Scientist: The target is a Streptomyces anti-sigma factor antagonist: MGTTADLSQGYRVIRATGELDILTTPLLAGKLAEAQRGNRIPYLVADLTDVTFMDCTALGPLCTTRARCLDRTGWLRLVYSGRAVGLLLRAVDLTGAFPRYATVDAARQGVASAGCH

The starting nanobody is: QVQLVETGGGLVQTGGSLRLSCKASGRGFSILKMGWFRQAPGKERDFVAKISWIGGITTYADSVKGRFTISRDNASNMVYLLMNNLKPEDTAVYYCAALVQYPGRPLVNPDFDYWGQGTQVTVSS

Backbone model:
């Protein structure tokens, strides 16, 4: 299921590459927190397309950021295509909170991936 | 290597209660989820309940919803199944299951990887 948002205030893309683990997750968390600052409704896309490994340390910042965005009527949407992100989200039952978007443009428009995998 | 040990099974009368426990022992892993399955004689193993470790999200089979409660203790790597209002249909071997993540090892699939030996629960009339 996708949703359309009013993007007159713009959206922000936060991109991660390589490994998301205890050493690198703080950098992602900092960028997510910075992208939410200000009076604008937070429309955030986390682009994880080039993430090659992800462990559970990244889930906290993603969930916290999603909740904060939703509180301000915004959203956090994830772009991912590899097994690293998808398998972890399924393992912890977070695919409902983080449906897969195939591209940043699809995430911007709220159009989740056809076929869902 | 993760090892799962169930305790708490036994014989109980209809309408009674039991609490099952399962400890995930070993080193160097993070638990992603744990759960309970059961297998009655002559039947396939059925899902009972699961709990995600980080979010604490619980899921129950329809046949046990409202009667069984799954919970966890993150510090001790324990999962519990409180079974209330037991019925003869609940008679089965109950298996603990876990999915874990080791540092630097990608997940292969999102399904449970590790299983306990099982504990018998028998509900008499």
């Amino acid at each position: 299921m996708g949703t359309t948002a009013d993007l007159s205030q713009g959206y922000r893309v936060i991109r991660a590459t390589g490994e998301l683990d205890i050493l690198t997750t703080p950098l992602l968390a900092g960028k997510l927190a910075e992208a939410q600052r200000g009076n604008r409704i937070p429309y955030l896309v986390a682009d994880l397309t080039d993430v090659t490994f992800m462990d559970c340390t990244a889930l906290g910042p993603l969930c916290t950021t999603r909740a904060r965005c939703l509180d301000r009527t915004g959203w956090l949407r994830l772009v991912y295509s590899g097994r690293a992100v998808g398998l972890l989200l399924r393992a912890v039952d977070l695919t409902g909170a983080f449906p897969r978007y195939a591209t940043v443009d699809a995430a911007r428009q709220g159009v989740a991936s056809a076929g869902c995998h | 290597q993760v090892q799962l040990v169930e305790t708490g099974g036994g014989l109980v009368q209809t309408g009674g209660s039991l609490r099952l426990s399962c400890k995930a022992s070993g080193r160097g892993f993070s638990i992603l989820k744990m759960g309970w399955f059961r297998q009655a004689p002559g039947k396939e193993r059925d899902f009972v309940a699961k709990i995600s470790w980080i979010g604490g999200i619980t899921t129950y089979a329809d046949s046990v919803k409202g009667r069984f409660t799954i919970s966890r203790d993150n510090a001790s790597n324990m999962v519990y199944l409180l079974m209330n209002n037991l019925k003869p249909e609940d008679t089965a071997v109950y298996y603990c299951a876990a999915l874990v993540q080791y540092p630097g090892r990608p997940l292969v699939n999102p399904d449970f990887d590790y299983w306990g030996q099982g504990t018998q629960v028998t509900v008499s009339s």

Where does it sit?

Colleague: These structures and binding outcomes are all predicted, not measured. Numbering runs sequentially along each chain, not by an antibody scheme. The nanobody covers the target's helical residues C56, L59 and L87 to V92, plus loops carrying F53 to D55 and D93.

Scientist: The first round is G104R/P110V, in CDR3. G104 grazes target F53, and P110 rests on target L87, R90 and A91. Is it worth synthesizing for tighter binding?

Colleague: Likely so: predicted binding improves, making this the parent, the design to beat. R104 forms salt bridges with target E19 and D21, while V110 keeps R90 and A91. Reaching that acidic pair plausibly helps, though the mutations aren't separated.

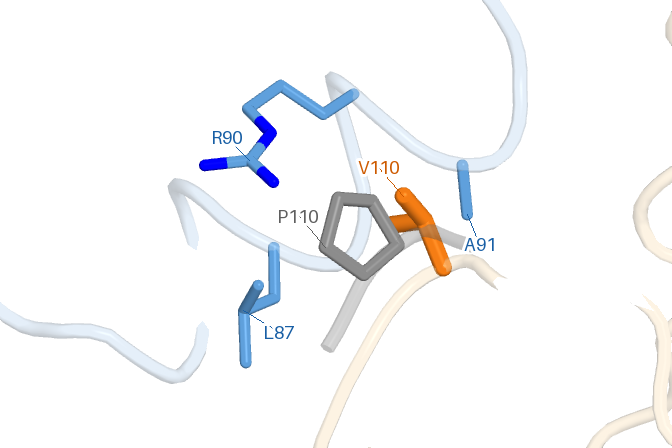
P110V beside target L87, R90 and A91, with the old side chain gray, the new one orange and target residues blue. Only one of the repeated predictions is pictured each time, with dashes for its possible hydrogen bonds; the text follows the consensus of the predictions, so the two can differ.

Scientist: Suppose N109Y were present, where CDR3's N109 only brushes target L87. Would the binder be poorer?

Colleague: Yes, it is predicted to be, so the parent stays. Tyrosine also just brushes L87, and the contacts don't explain the drop.

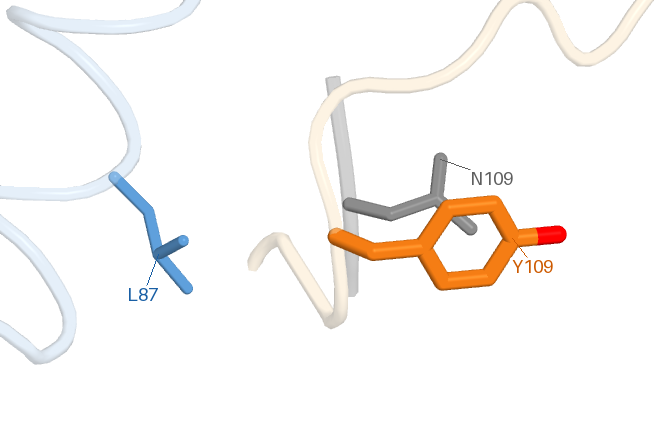
N109Y beside target L87.

Scientist: CDR2's I54 lies against target L59. Q101 in CDR3 hydrogen-bonds to the backbone of target M54 and C56 and touches D55. Can I order I54V/Q101M without losing binding?

Colleague: No, predicted binding falls steeply. V54 keeps L59, and M101 lies on target F53 and D55 without those hydrogen bonds. Binder L32 and V110 both lose target A91, and V110 loses R90, so the pair may disturb the wider fit.

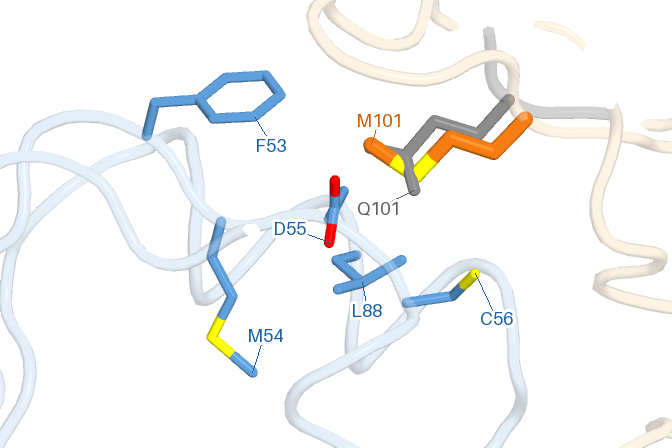
Q101M amid target F53, M54, D55, C56 and L88.

Scientist: CDR1's L32 nestles against target L88, A91 and V92, and CDR2's I57 against target D93. Does L32D/I57K outperform the parent?

Colleague: No, it is predicted to do far worse, with no reliable placement on the target. Burying aspartate in a hydrophobic patch is a likely cost, though I57K may contribute.

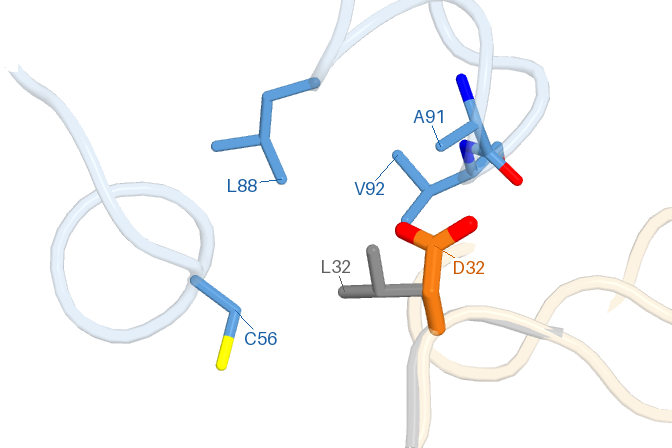
L32D overlaid on the parent's pose, with target C56, L88, A91 and V92.

Scientist: What is the net effect of S52T/Q101M/P103Y? S52 in CDR2 touches target V92 and D93 and hydrogen-bonds to V92's backbone. Q101 has its backbone bonds, and P103 has no lasting contact.

Colleague: A predicted gain, and a new parent. T52 touches both residues without the hydrogen bond, M101 again meets target F53 and D55, and Y103 skims target I22 and L23. Added nonpolar surface may offset the lost bonds, but no single mutation can take credit.

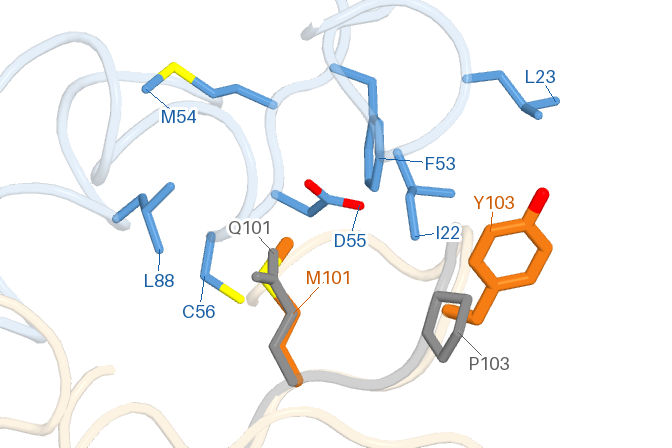
Q101M and P103Y near target I22, L23, F53 to C56 and L88.

Scientist: Is I54V/D113E worth making? I54 still sits on target L59, and CDR3's D113 has no stable contact.

Colleague: Probably: computed binding improves, and both are carried forward. V54 keeps L59 and E113 stays off the target, so the contacts leave the gain unexplained. Both mutations from the unfavorable I54V/Q101M pair are now in the parent, which suggests their surroundings matter.

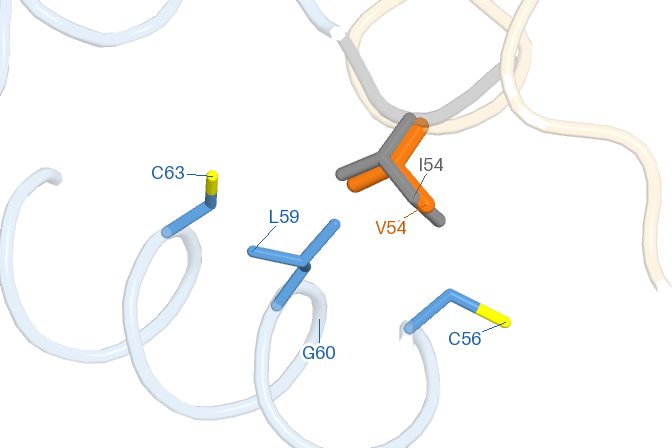
I54V near target C56, L59, G60 and C63.

Scientist: Suppose we add T52I/R104N. T52 touches target V92 and D93, and R104 pairs with target E19 and D21. Is that a poorer binder?

Colleague: Yes, much poorer in the prediction. N104 loses both salt bridges, and I52 keeps only V92. Binder I57 also leaves target D93, and V110 leaves target L87 and R90. Losing the charge probably hurts, but isoleucine may also unsettle the fit.

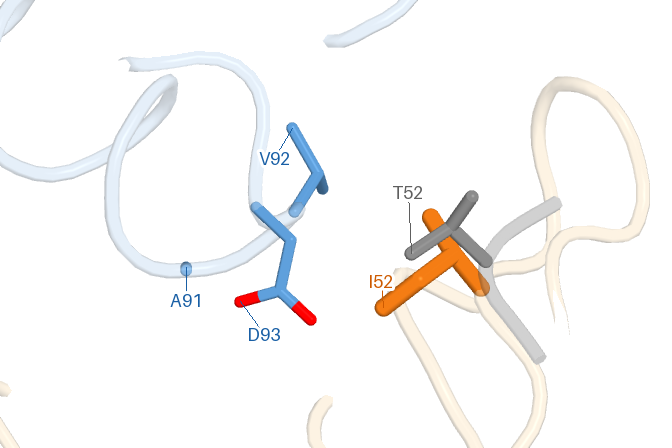
T52I beside target A91, V92 and D93.

Scientist: Can I safely order K33V/M101A? CDR1's K33 grazes target A91, and M101 covers target F53 and D55.

Colleague: No, expect a large loss, with no dependable pose. Alanine probably leaves a gap where methionine reached across, although removing the lysine could matter too.

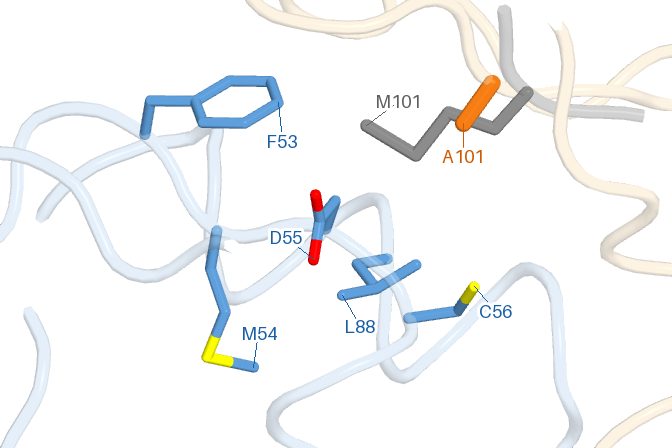
M101A amid target F53, M54, D55, C56 and L88.

Scientist: Does S30N/L32R/K33R, all in CDR1, beat the parent? S30 skims target C56, L32 contacts target L88 and V92, and K33 skims target A91.

Colleague: No, it falls far behind in the prediction, and its placement is uncertain. As with aspartate, a charge at binder position 32 probably suits that greasy patch badly, but it isn't tested alone.

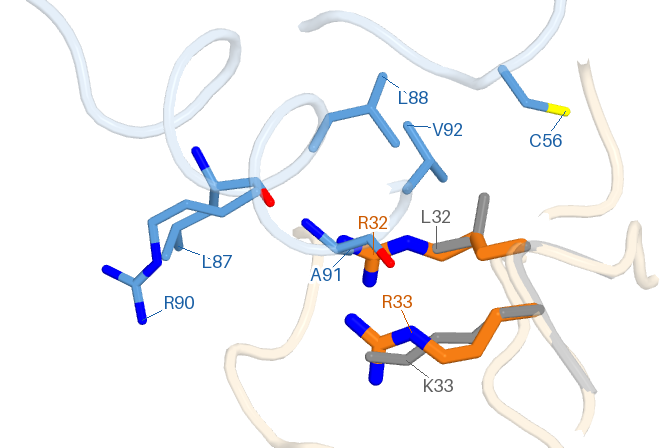
L32R and K33R overlaid on the parent's pose, with target C56, L87, L88 and R90 to V92.

Scientist: What does R104K/V110L do overall? R104 bridges target E19 and D21, and V110 rests on target L87, R90 and A91.

Colleague: It gives a net loss in predicted binding. Both new residues keep the same partners, so the contacts don't show why. Arginine's broader charged group or valine's compactness may fit better.

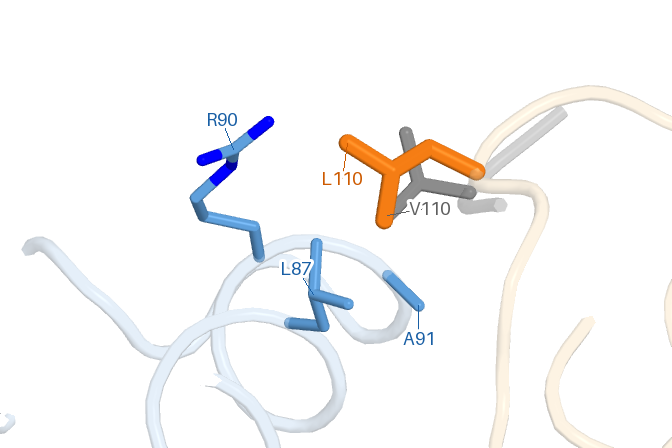
V110L against target L87, R90 and A91.

Scientist: Is S30R/T52G/V54L worth synthesizing? S30 is just within reach of target C56, T52 lies on target V92 and D93, and V54 on target L59.

Colleague: No, its predicted binding is weaker than the parent's. R30 gains a salt bridge to target D55 and touches C56 and T57, while binder L32 and W53 pick up contacts nearby. But G52 and L54 lose steady hold of the target, which may outweigh those additions.

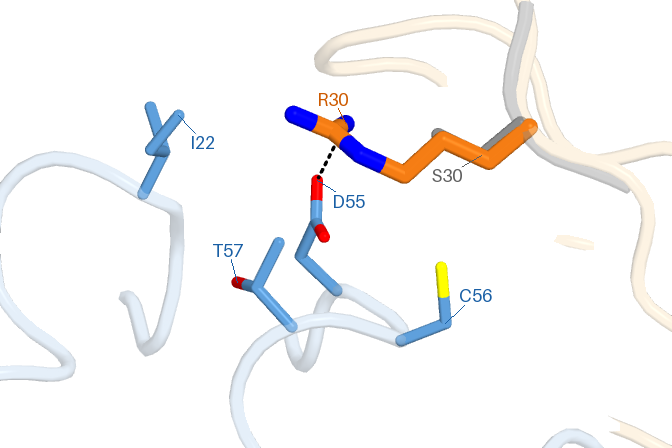
S30R near target I22, D55, C56 and T57.

Scientist: Suppose L32K/V54L/L107R were present. L32 meets target L88 and V92, V54 meets target L59, and CDR3's L107 meets target L87. Would binding suffer?

Colleague: Yes, severely by prediction, and no convincing pose emerges. Two leucines facing hydrophobic surface become charged, a likely cause. Every charge tried at binder position 32 has gone this way, always alongside other mutations.

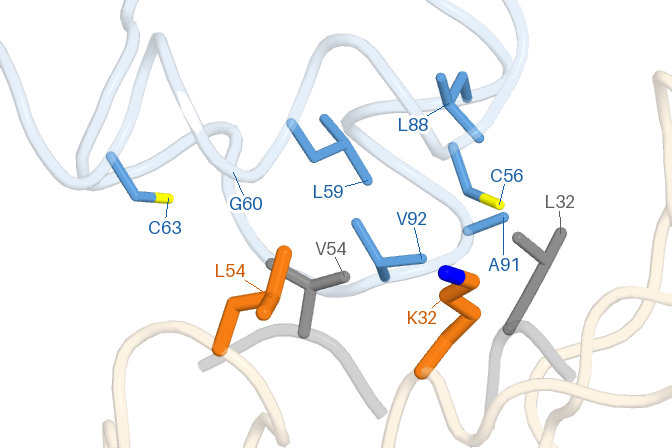
L32K and V54L overlaid on the parent's pose, with target C56, L59, G60, C63, L88, A91 and V92.

Scientist: G55 in the binder's CDR2 makes no consistent contact. Can I order G55A without worry?

Colleague: Yes, binding is expected to improve, and this becomes the parent. The new methyl group lightly touches target L94. That contact, or a less flexible loop, could account for the gain.

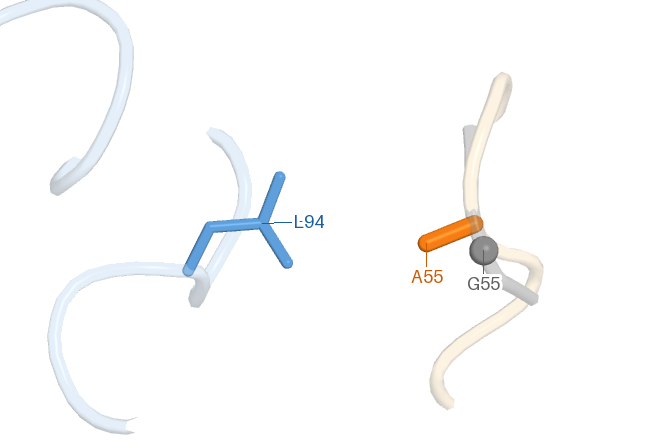
G55A beside target L94.

Scientist: Does K50Y/T59R/L107F outperform that? In CDR2, K50 forms a salt bridge with target D93, which T59 just brushes. L107 lies on target L87 and L88.

Colleague: No, it is predicted to underperform. Y50 hydrogen-bonds to D93, R59 still only brushes it, and F107 adds target A91. However, binder R104 loses target E19 and D21. The missing salt bridges probably cost more than the extra packing returns.

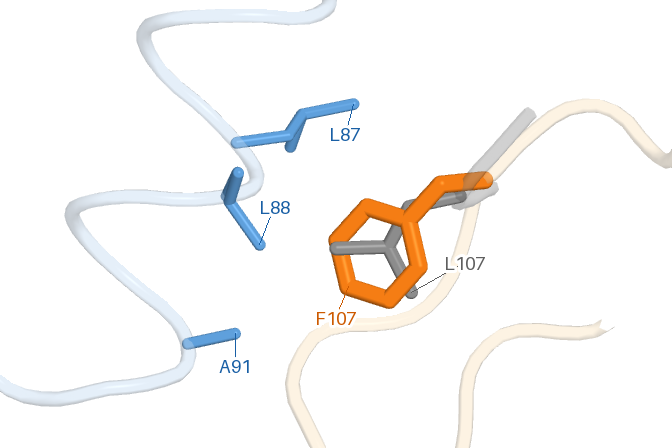
L107F against target L87, L88 and A91.

Scientist: And the net effect of I57F/V110I? I57 touches target D93, and V110 sits on target L87, R90 and A91.

Colleague: A predicted loss. F57 adds target L94 and I110 keeps the same partners, so the contacts offer no clear cause. Both larger replacements for V110 appear in weaker variants, hinting at limited room, though neither comes alone.

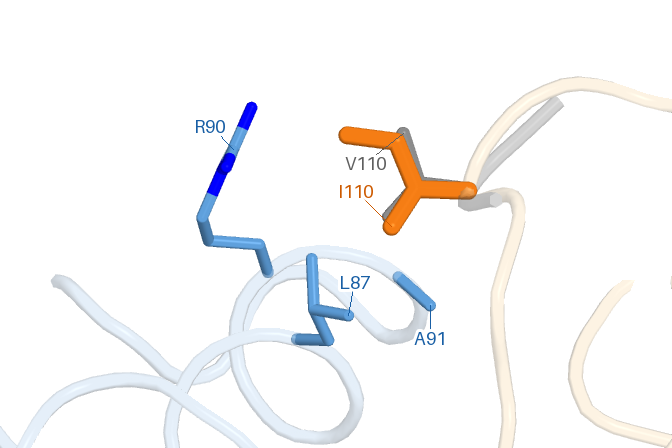
V110I against target L87, R90 and A91.

Scientist: Which design comes out best?

Colleague: The one carrying S52T/I54V/G55A/Q101M/P103Y/G104R/P110V/D113E. It is predicted to bind far better than the start, with a confidently modelled interface: QVQLVETGGGLVQTGGSLRLSCKASGRGFSILKMGWFRQAPGKERDFVAKITWVAGITTYADSVKGRFTISRDNASNMVYLLMNNLKPEDTAVYYCAALVMYYRRPLVNVDFEYWGQGTQVTVSS

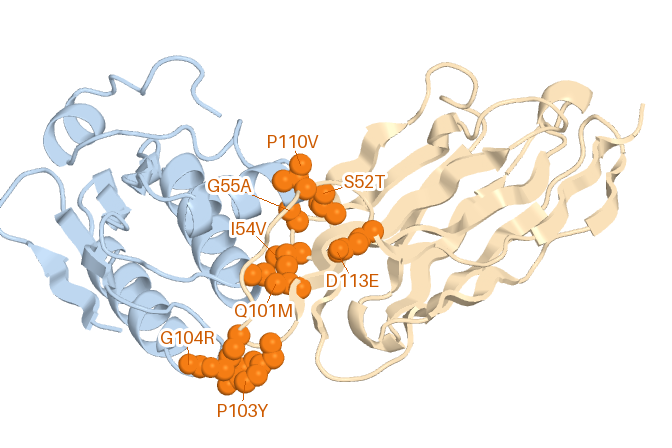
The final complex, with the target pale blue, the binder pale orange and side chains that differ from the start as orange spheres.

Scientist: So what does this target want from a binder?

Colleague: The predictions favor a hydrophobic center flanked by charge pairs. Binder L32, L107 and a compact V110 cover the target's stretch from L87 to V92, with V54 on target L59 and M101 on target F53 and D55. Binder R104 pairs with target E19 and D21, and K50 with target D93. Binder T52 and I57 also press on D93, K33 hydrogen-bonds to the backbone of target A91, and alanine beats glycine at binder position 55.

They disfavor charges at binder positions 32 and 107, replacing R104 or K50, stripping the side chain at 52 or 101, enlarging V110, and tyrosine at 109. Apart from G55A and N109Y, these lessons come from combined mutations, so each is an inference.